Side-chain edits in a minibinder against a putative pterin-4-alpha-carbinolamine dehydratase

The target is a putative bacterial pterin-4-alpha-carbinolamine dehydratase.

Target sequence: MDLLPDNEIESRLADADGWKREGDAIVKTFKNDDFVGSVRFVDALVEPAEDMGHHPDLELSWDEVTVSITNHAAGGLTEADFELAKRIDQLAARS

Starting binder sequence: QKSFLRRFVERLRAHGWSVVPIRADQKEPSPEAARNFDAIVAAIEADPKAWKIRHRPNPNYKGPQ

The predicted pose of the binder on its target:
């Protein structure tokens, strides 16, 4: 019963710069310098995802990484999805 | 001299993440590309712009057996 209602999702997205809702997921594309930078970004995501027990879907394309987050068990968006998005934003800002 | 990309892919697979290379001009991977992992790593390193790599966690994955 952890699904967020649509108005809460919209409110949280307004504060989540660059994240967009696509169906049951939130999605953001992160830009890197080159392929090695994109690989290092994805590798750095492993530890936070393991710590939360919550893993995103990722697509690496040369200098971009597209991150898609949803709660597959709940069938939609929950508080944990937005918490993971915040952690990923923080990791990107540190680089 | 160890391959940076090879160590990266091995780390992700050890944590239950699939690693699916796709040619940049295609939407879907070929079955042969997914099976011949060492050759694909070398091809990506030789021409990274020609490839995409899709990573998906397998929370329901219990292994093939």

All the structures and binding outcomes below come from computation, and none has been measured.

The first trial puts arginine in place of Lys49, a binder loop residue resting against the target's Trp62. With arginine there, the target is predicted to be engaged about as well as by the starting binder, which remains the working design. Arginine keeps the same contact, probably because either long, positive side chain can lie along an indole ring.

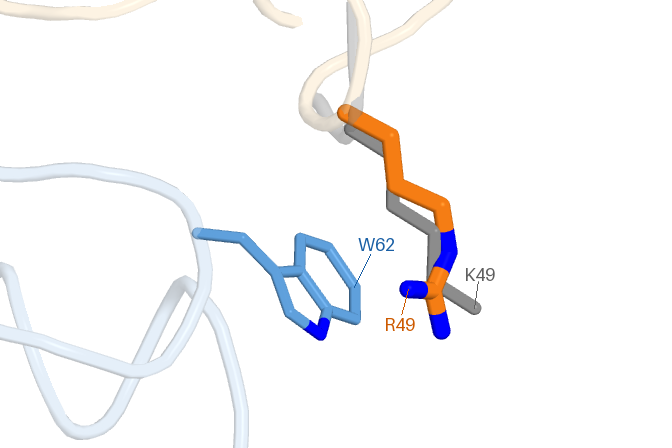
Arginine (orange) in place of Lys49 (gray), with the target's Trp62 in blue. Throughout, dashed lines are the polar contacts of just the one model drawn; the description keeps to bonds found in a majority of the models.

The next trial combines arginine in place of Lys52 with alanine in place of Pro64. Lys52, on the binder's second strand, only grazes the target's Glu59, Leu60 and Ser61, while Pro64, in a loop, has no lasting target contact. The prediction for this pair is that binding is sharply up, and both edits enter the working design. Arg52 lies against the target's Ser61 and forms a salt bridge with Glu59. Elsewhere, binder Trp17 gains contact with target Val46 and a hydrogen bond to the backbone of target Pro56, and binder Tyr61 gains a hydrogen bond to target Glu50. Arginine's longer reach may help, but this trial cannot divide the credit.

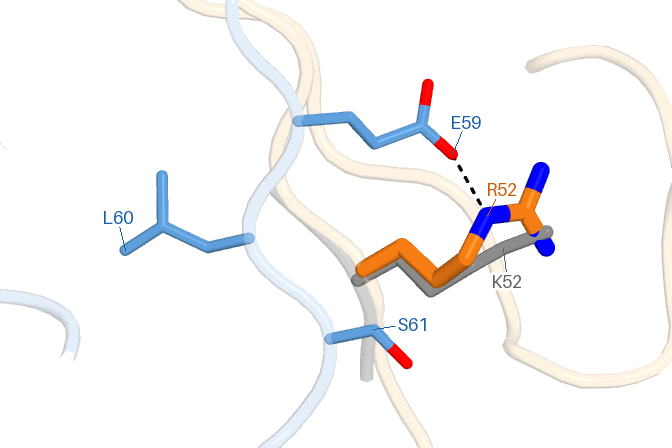
Arginine in place of Lys52, with the target's Glu59, Leu60 and Ser61.

On the binder's first helix, methionine goes in place of Leu12, which touches the target's Val42 and Val46. For predicted binding, this edit is beneficial, and it is carried forward. Met12 keeps steady contact only with Val42, so the contacts do not explain the gain. Perhaps a flexible, unbranched chain fits this hydrophobic surface more comfortably.

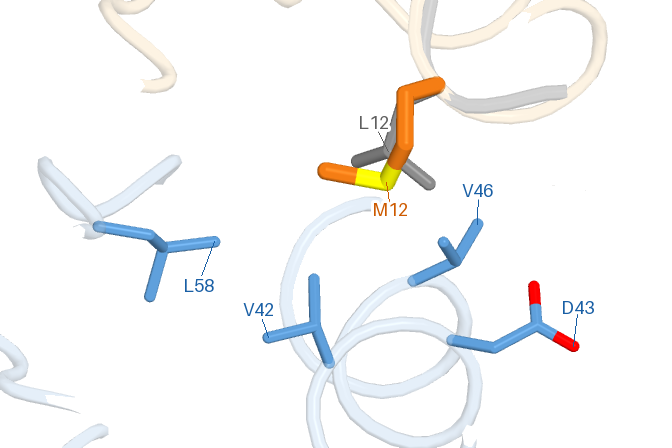
Methionine in place of Leu12, with the target's Val42, Asp43, Val46 and Leu58.

Leucine in place of Phe8 comes together with lysine in place of Pro48. Phe8, on the first helix, covers the target's Val39, Val42, Asp43 and Leu60, and Pro48, in a loop, sits against the target's Phe35 and Trp62. Placed in the working design, the pair shifts computed binding unfavorably and is dropped. Lys48 keeps both neighbors, but Leu8 no longer reaches Leu60, and binder His15 loses its hydrogen bond to target Glu50. The smaller side chain, the loss of proline's rigidity, or both could be responsible.

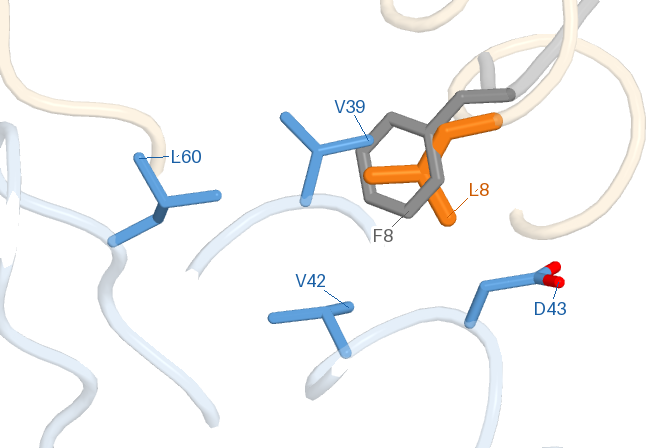
Leucine in place of Phe8, with the target's Val39, Val42, Asp43 and Leu60.

Next come leucine in place of the binder's His55 and proline in place of Ala64. This histidine, on the second strand, touches target Leu58 and shares a backbone hydrogen bond with it, while Ala64 has no steady partner. The variant's predicted affinity is about maintained, and the working design stays as it is. Leu55 keeps both interactions, as makes sense for strand pairing through the main chain, and Pro64 touches target Glu50. The result hints that alanine is not essential at position 64.

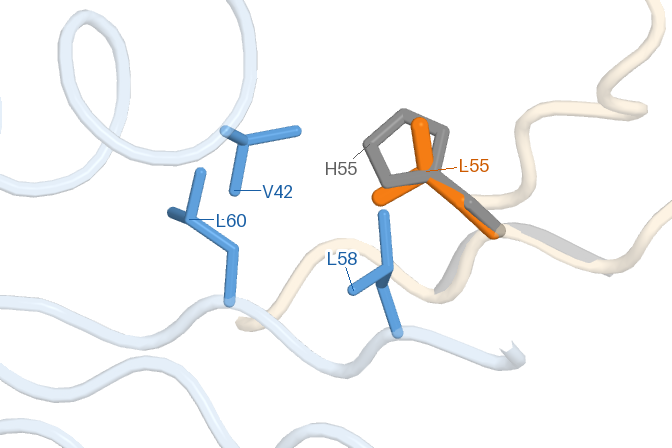
Leucine in place of the binder's His55, with the target's Val42, Leu58 and Leu60.

Another trial puts histidine in place of Phe4 and lysine in place of Arg52. Phe4, on the first helix, meets the target's Val36 and Val39, while Arg52 bridges to target Glu59 and touches Ser61. As modeled, the pair appears to leave binding essentially unaffected, and it is not kept. His4 makes no lasting contact, and Lys52 touches Glu59 without the salt bridge. Both interactions seem dispensable here, which cautions against crediting the earlier large gain to that bridge alone.

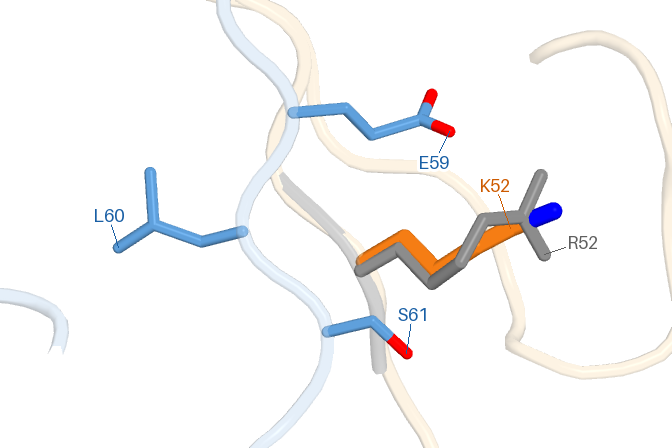
Lysine in place of Arg52, with the target's Glu59, Leu60 and Ser61.

Lysine in place of Arg52, the partner of target Glu59, is now paired with arginine in place of Pro57, a loop residue lying against the target's His55, Pro56 and Asp57. With these edits, the target is predicted to be engaged less well than by the working design, so neither stays. Arg57 forms a salt bridge with target Glu50 but keeps only His55 of the proline's neighbors, and Lys52 again lacks its bridge. Binder His15 loses its hydrogen bonds to the target's Glu50 and His55. Since Lys52 is tolerated in the previous pairing, suspicion falls on Arg57, though it is not tested alone.

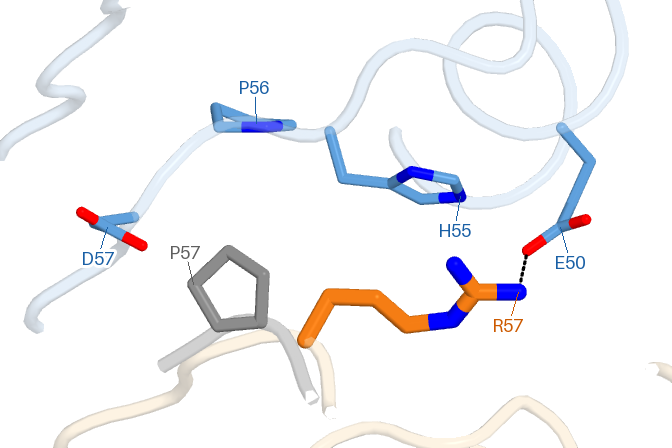
Arginine in place of Pro57, with the target's Glu50, His55, Pro56 and Asp57.

Tyrosine then goes in place of Trp17. From a binder loop, the tryptophan touches the target's Val46, Ala49, His55, Pro56 and Leu58 and hydrogen bonds to the Pro56 backbone. The call for this edit is that predicted binding is far down, and tryptophan stays. Tyr17 touches and hydrogen bonds to target His55 but gives up the rest. A single ring probably cannot fill the space the indole occupies or present a donor to the same backbone carbonyl.

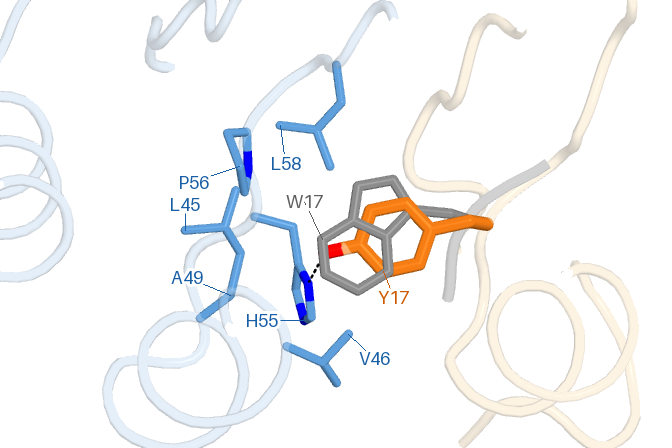
Tyrosine in place of Trp17, with the target's Leu45, Val46, Ala49, His55, Pro56 and Leu58.

The following trial has lysine in place of Phe8 and asparagine in place of Arg54. Phe8 spans the target's Val39, Val42, Asp43 and Leu60, and Arg54, on the second strand, forms a salt bridge with target Glu59. For computed binding, the combination is about neutral, and it is not adopted. Lys8 retains Val39 and forms a salt bridge with Asp43, while Asn54 hardly reaches the target. The new charge pair may offset what is lost.

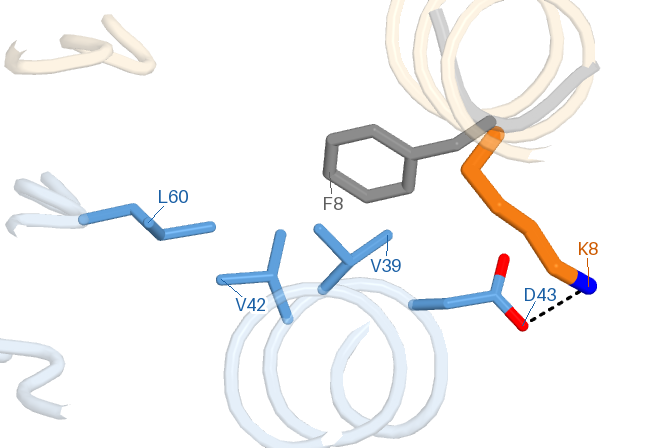
Lysine in place of Phe8, with the target's Val39, Val42, Asp43 and Leu60.

At the binder's C-terminus, asparagine goes in place of Gln65, which hydrogen bonds to target Asn71. Placed in the working design, it leaves predicted binding about where it was, and glutamine is retained. The shorter amide loses the bond and only skims the target's nearby loops. A hydrogen bond from a presumably mobile chain end seems to be worth little.

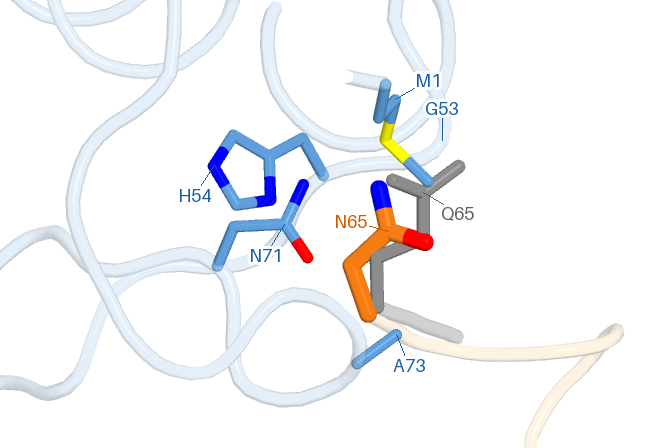
Asparagine in place of Gln65, with the target's Met1, Gly53, His54, Asn71 and Ala73.

Lysine in place of Arg56 alters a binder loop residue that leans on target Asp57. This variant's expected affinity is roughly maintained, and the working design is unchanged. Lys56 only brushes Asp57, suggesting that the close contact matters little or that a nearby positive charge is enough.

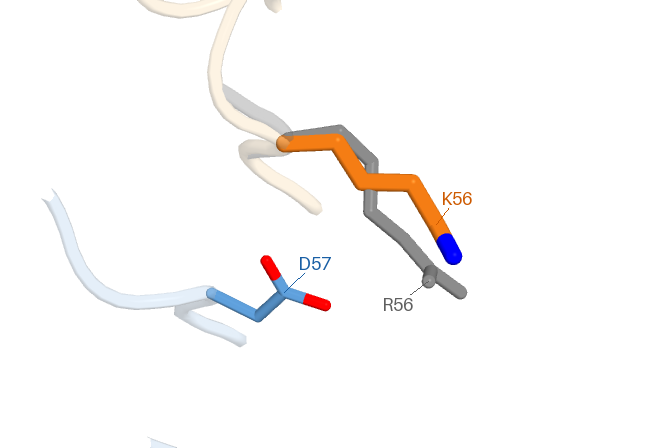
Lysine in place of Arg56, with the target's Asp57.

Arginine in place of Phe8 is tried with asparagine in place of Pro57. The phenylalanine contacts the target's Val39, Val42, Asp43 and Leu60, and the proline the target's His55, Pro56 and Asp57. Modeled together, the edits appear to impair binding severely, and both are discarded. Arg8 bridges to Asp43 but loses Val42 and Leu60. Asn57 makes a backbone hydrogen bond to Asp57 but loses Pro56, and the binder's His15, Trp17 and Tyr61 each lose a hydrogen bond to the target. Lysine makes a similar trade at position 8 in a neutral variant, so a loosened loop is a plausible cause, although Arg8 may contribute.

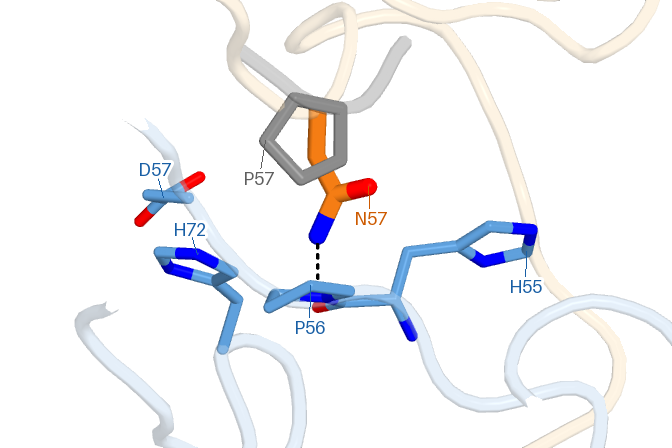
Asparagine in place of Pro57, with the target's His55, Pro56, Asp57 and His72.

In the binder's C-terminal loop, arginine goes in place of Lys62, which forms a salt bridge with target Glu50. With this edit, the target is predicted to be engaged about as well as by the working design, which keeps lysine. Arg62 makes the same bridge, so either positive side chain appears to serve.

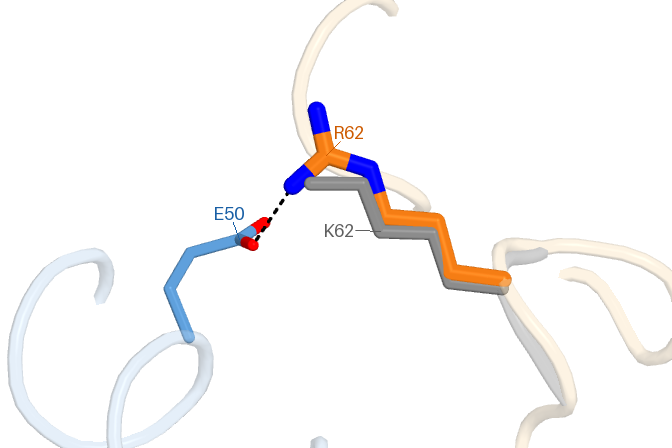
Arginine in place of Lys62, with the target's Glu50.

Glutamine in place of Trp17 changes the loop residue nestled among the target's Val46, Ala49, His55, Pro56 and Leu58. The prediction here is that binding is down, and the edit is dropped. Gln17 makes only glancing contact with His55 and Leu58, and the bond to the Pro56 backbone is gone. As with tyrosine, losing the broad indole is the likely cost, though the contacts do not clearly explain why tyrosine fares worse.

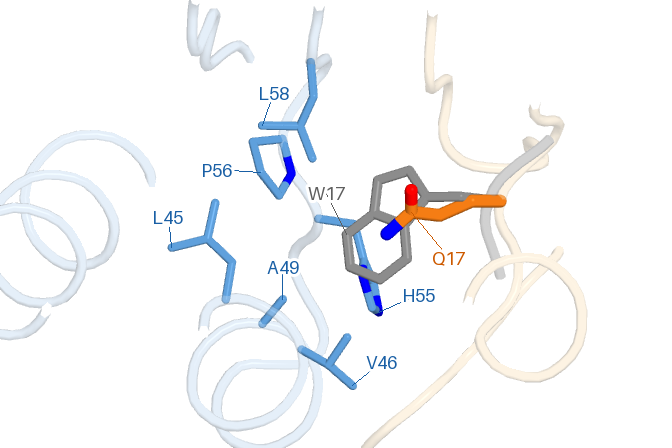
Glutamine in place of Trp17, with the target's Leu45, Val46, Ala49, His55, Pro56 and Leu58.

Next is glutamate in place of Tyr61, a binder loop residue that lies against the target's Glu50 and His55 and hydrogen bonds to Glu50. For modeled binding, the edit is detrimental, and tyrosine stays. Glu61 finds no steady partner, and the binder's His15 and Gln65 lose their hydrogen bonds to the target's Glu50 and Asn71, respectively. The edit probably both removes useful ring contact and brings like charges together.

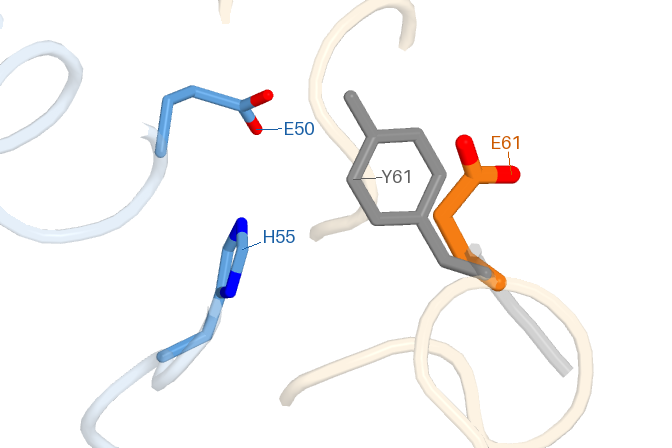
Glutamate in place of Tyr61, with the target's Glu50 and His55.

Back on the first helix, tyrosine goes in place of Met12, which touches target Val42. The variant's predicted affinity decreases greatly, and methionine is kept. Tyr12 actually touches more, meeting the target's Val42, Asp43 and Val46 and hydrogen bonding to the backbone at Val39 and Asp43. However, binder Phe8 loses target Val42, and binder His15 loses its bonds to the target's Glu50 and His55. The bulky ring may make its own contacts by pushing its neighbors out of position.

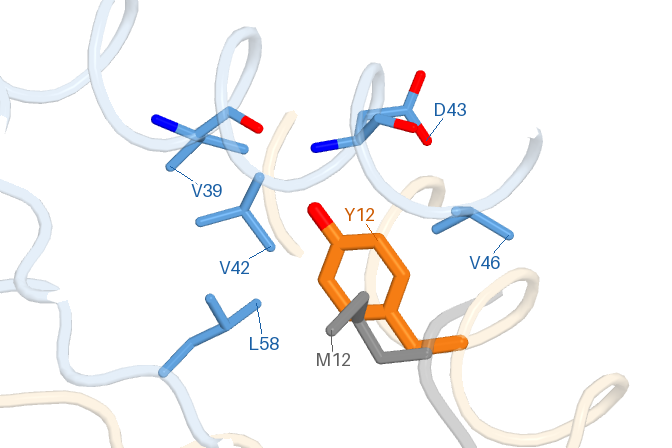
Tyrosine in place of Met12, with the target's Val39, Val42, Asp43, Val46 and Leu58.

Leucine in place of Met12 is combined with glutamate in place of Lys62. Met12 rests on target Val42, and Lys62 pairs with target Glu50. Placed in the working design, these edits shift predicted binding very unfavorably and are not kept. Leu12 scarcely reaches target Val46, Glu62 has no lasting contact, and the binder's His15 and Trp17 lose hydrogen bonds to the target. Leucine undoes an earlier gain, and repulsion between Glu62 and Glu50 plausibly adds to the loss.

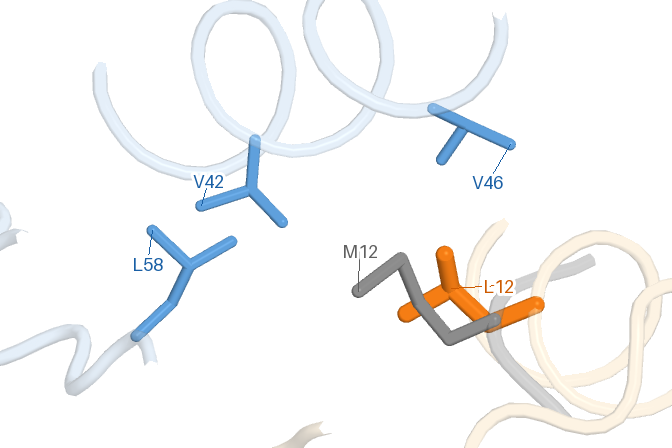
Leucine in place of Met12, with the target's Val42, Val46 and Leu58.

The best design overall carries methionine in place of Leu12, arginine in place of Lys52 and alanine in place of Pro64. It is predicted to bind far better than the starting binder, and its interface is modeled with confidence.

Final binder sequence: QKSFLRRFVERMRAHGWSVVPIRADQKEPSPEAARNFDAIVAAIEADPKAWRIRHRPNPNYKGAQ

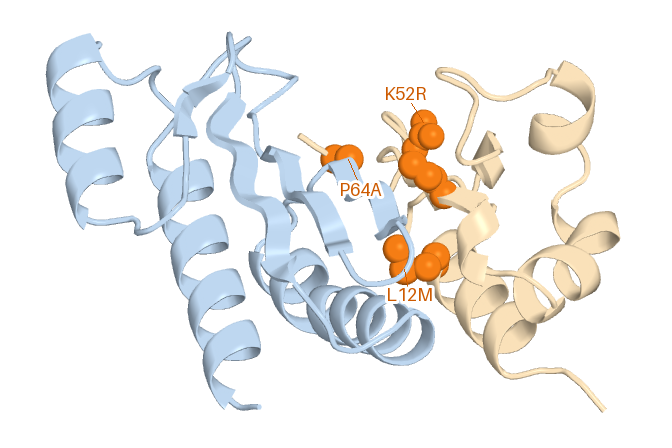
The whole final complex, with the target pale blue, the binder pale orange, and the binder's Met12, Arg52 and Ala64 as orange spheres.

Against this target, the predictions favor a binder that covers the hydrophobic surface around the target's Val39, Val42 and Val46 and pairs a strand with the backbone of its Leu58 and Leu60. The clearest preferences in the binder are tryptophan at position 17, with its broad ring and hydrogen bond donor, and flexible methionine at 12. Near target Glu50, the predictions favor tyrosine at binder position 61 and lysine or arginine at 62. Binder Pro57 looks worth keeping and Phe8 is a reasonable default, although both are tested only in paired edits. The binder's Leu5, Ile44, Pro48 and Ile53 surround target Phe35, and its Arg11 pairs with target Asp43, but no trial isolates their value.

Arg52 and Ala64 are favored as a pair, while binder positions 4, 49, 54, 55, 56 and 65 appear to tolerate the substitutions tried. The things to avoid are smaller side chains at 17, a bulky ring at 12 and negative charges facing target Glu50. New contacts also deserve caution when they cost binder His15 its hydrogen bonds, since at least one of those is lost in every variant predicted to bind worse.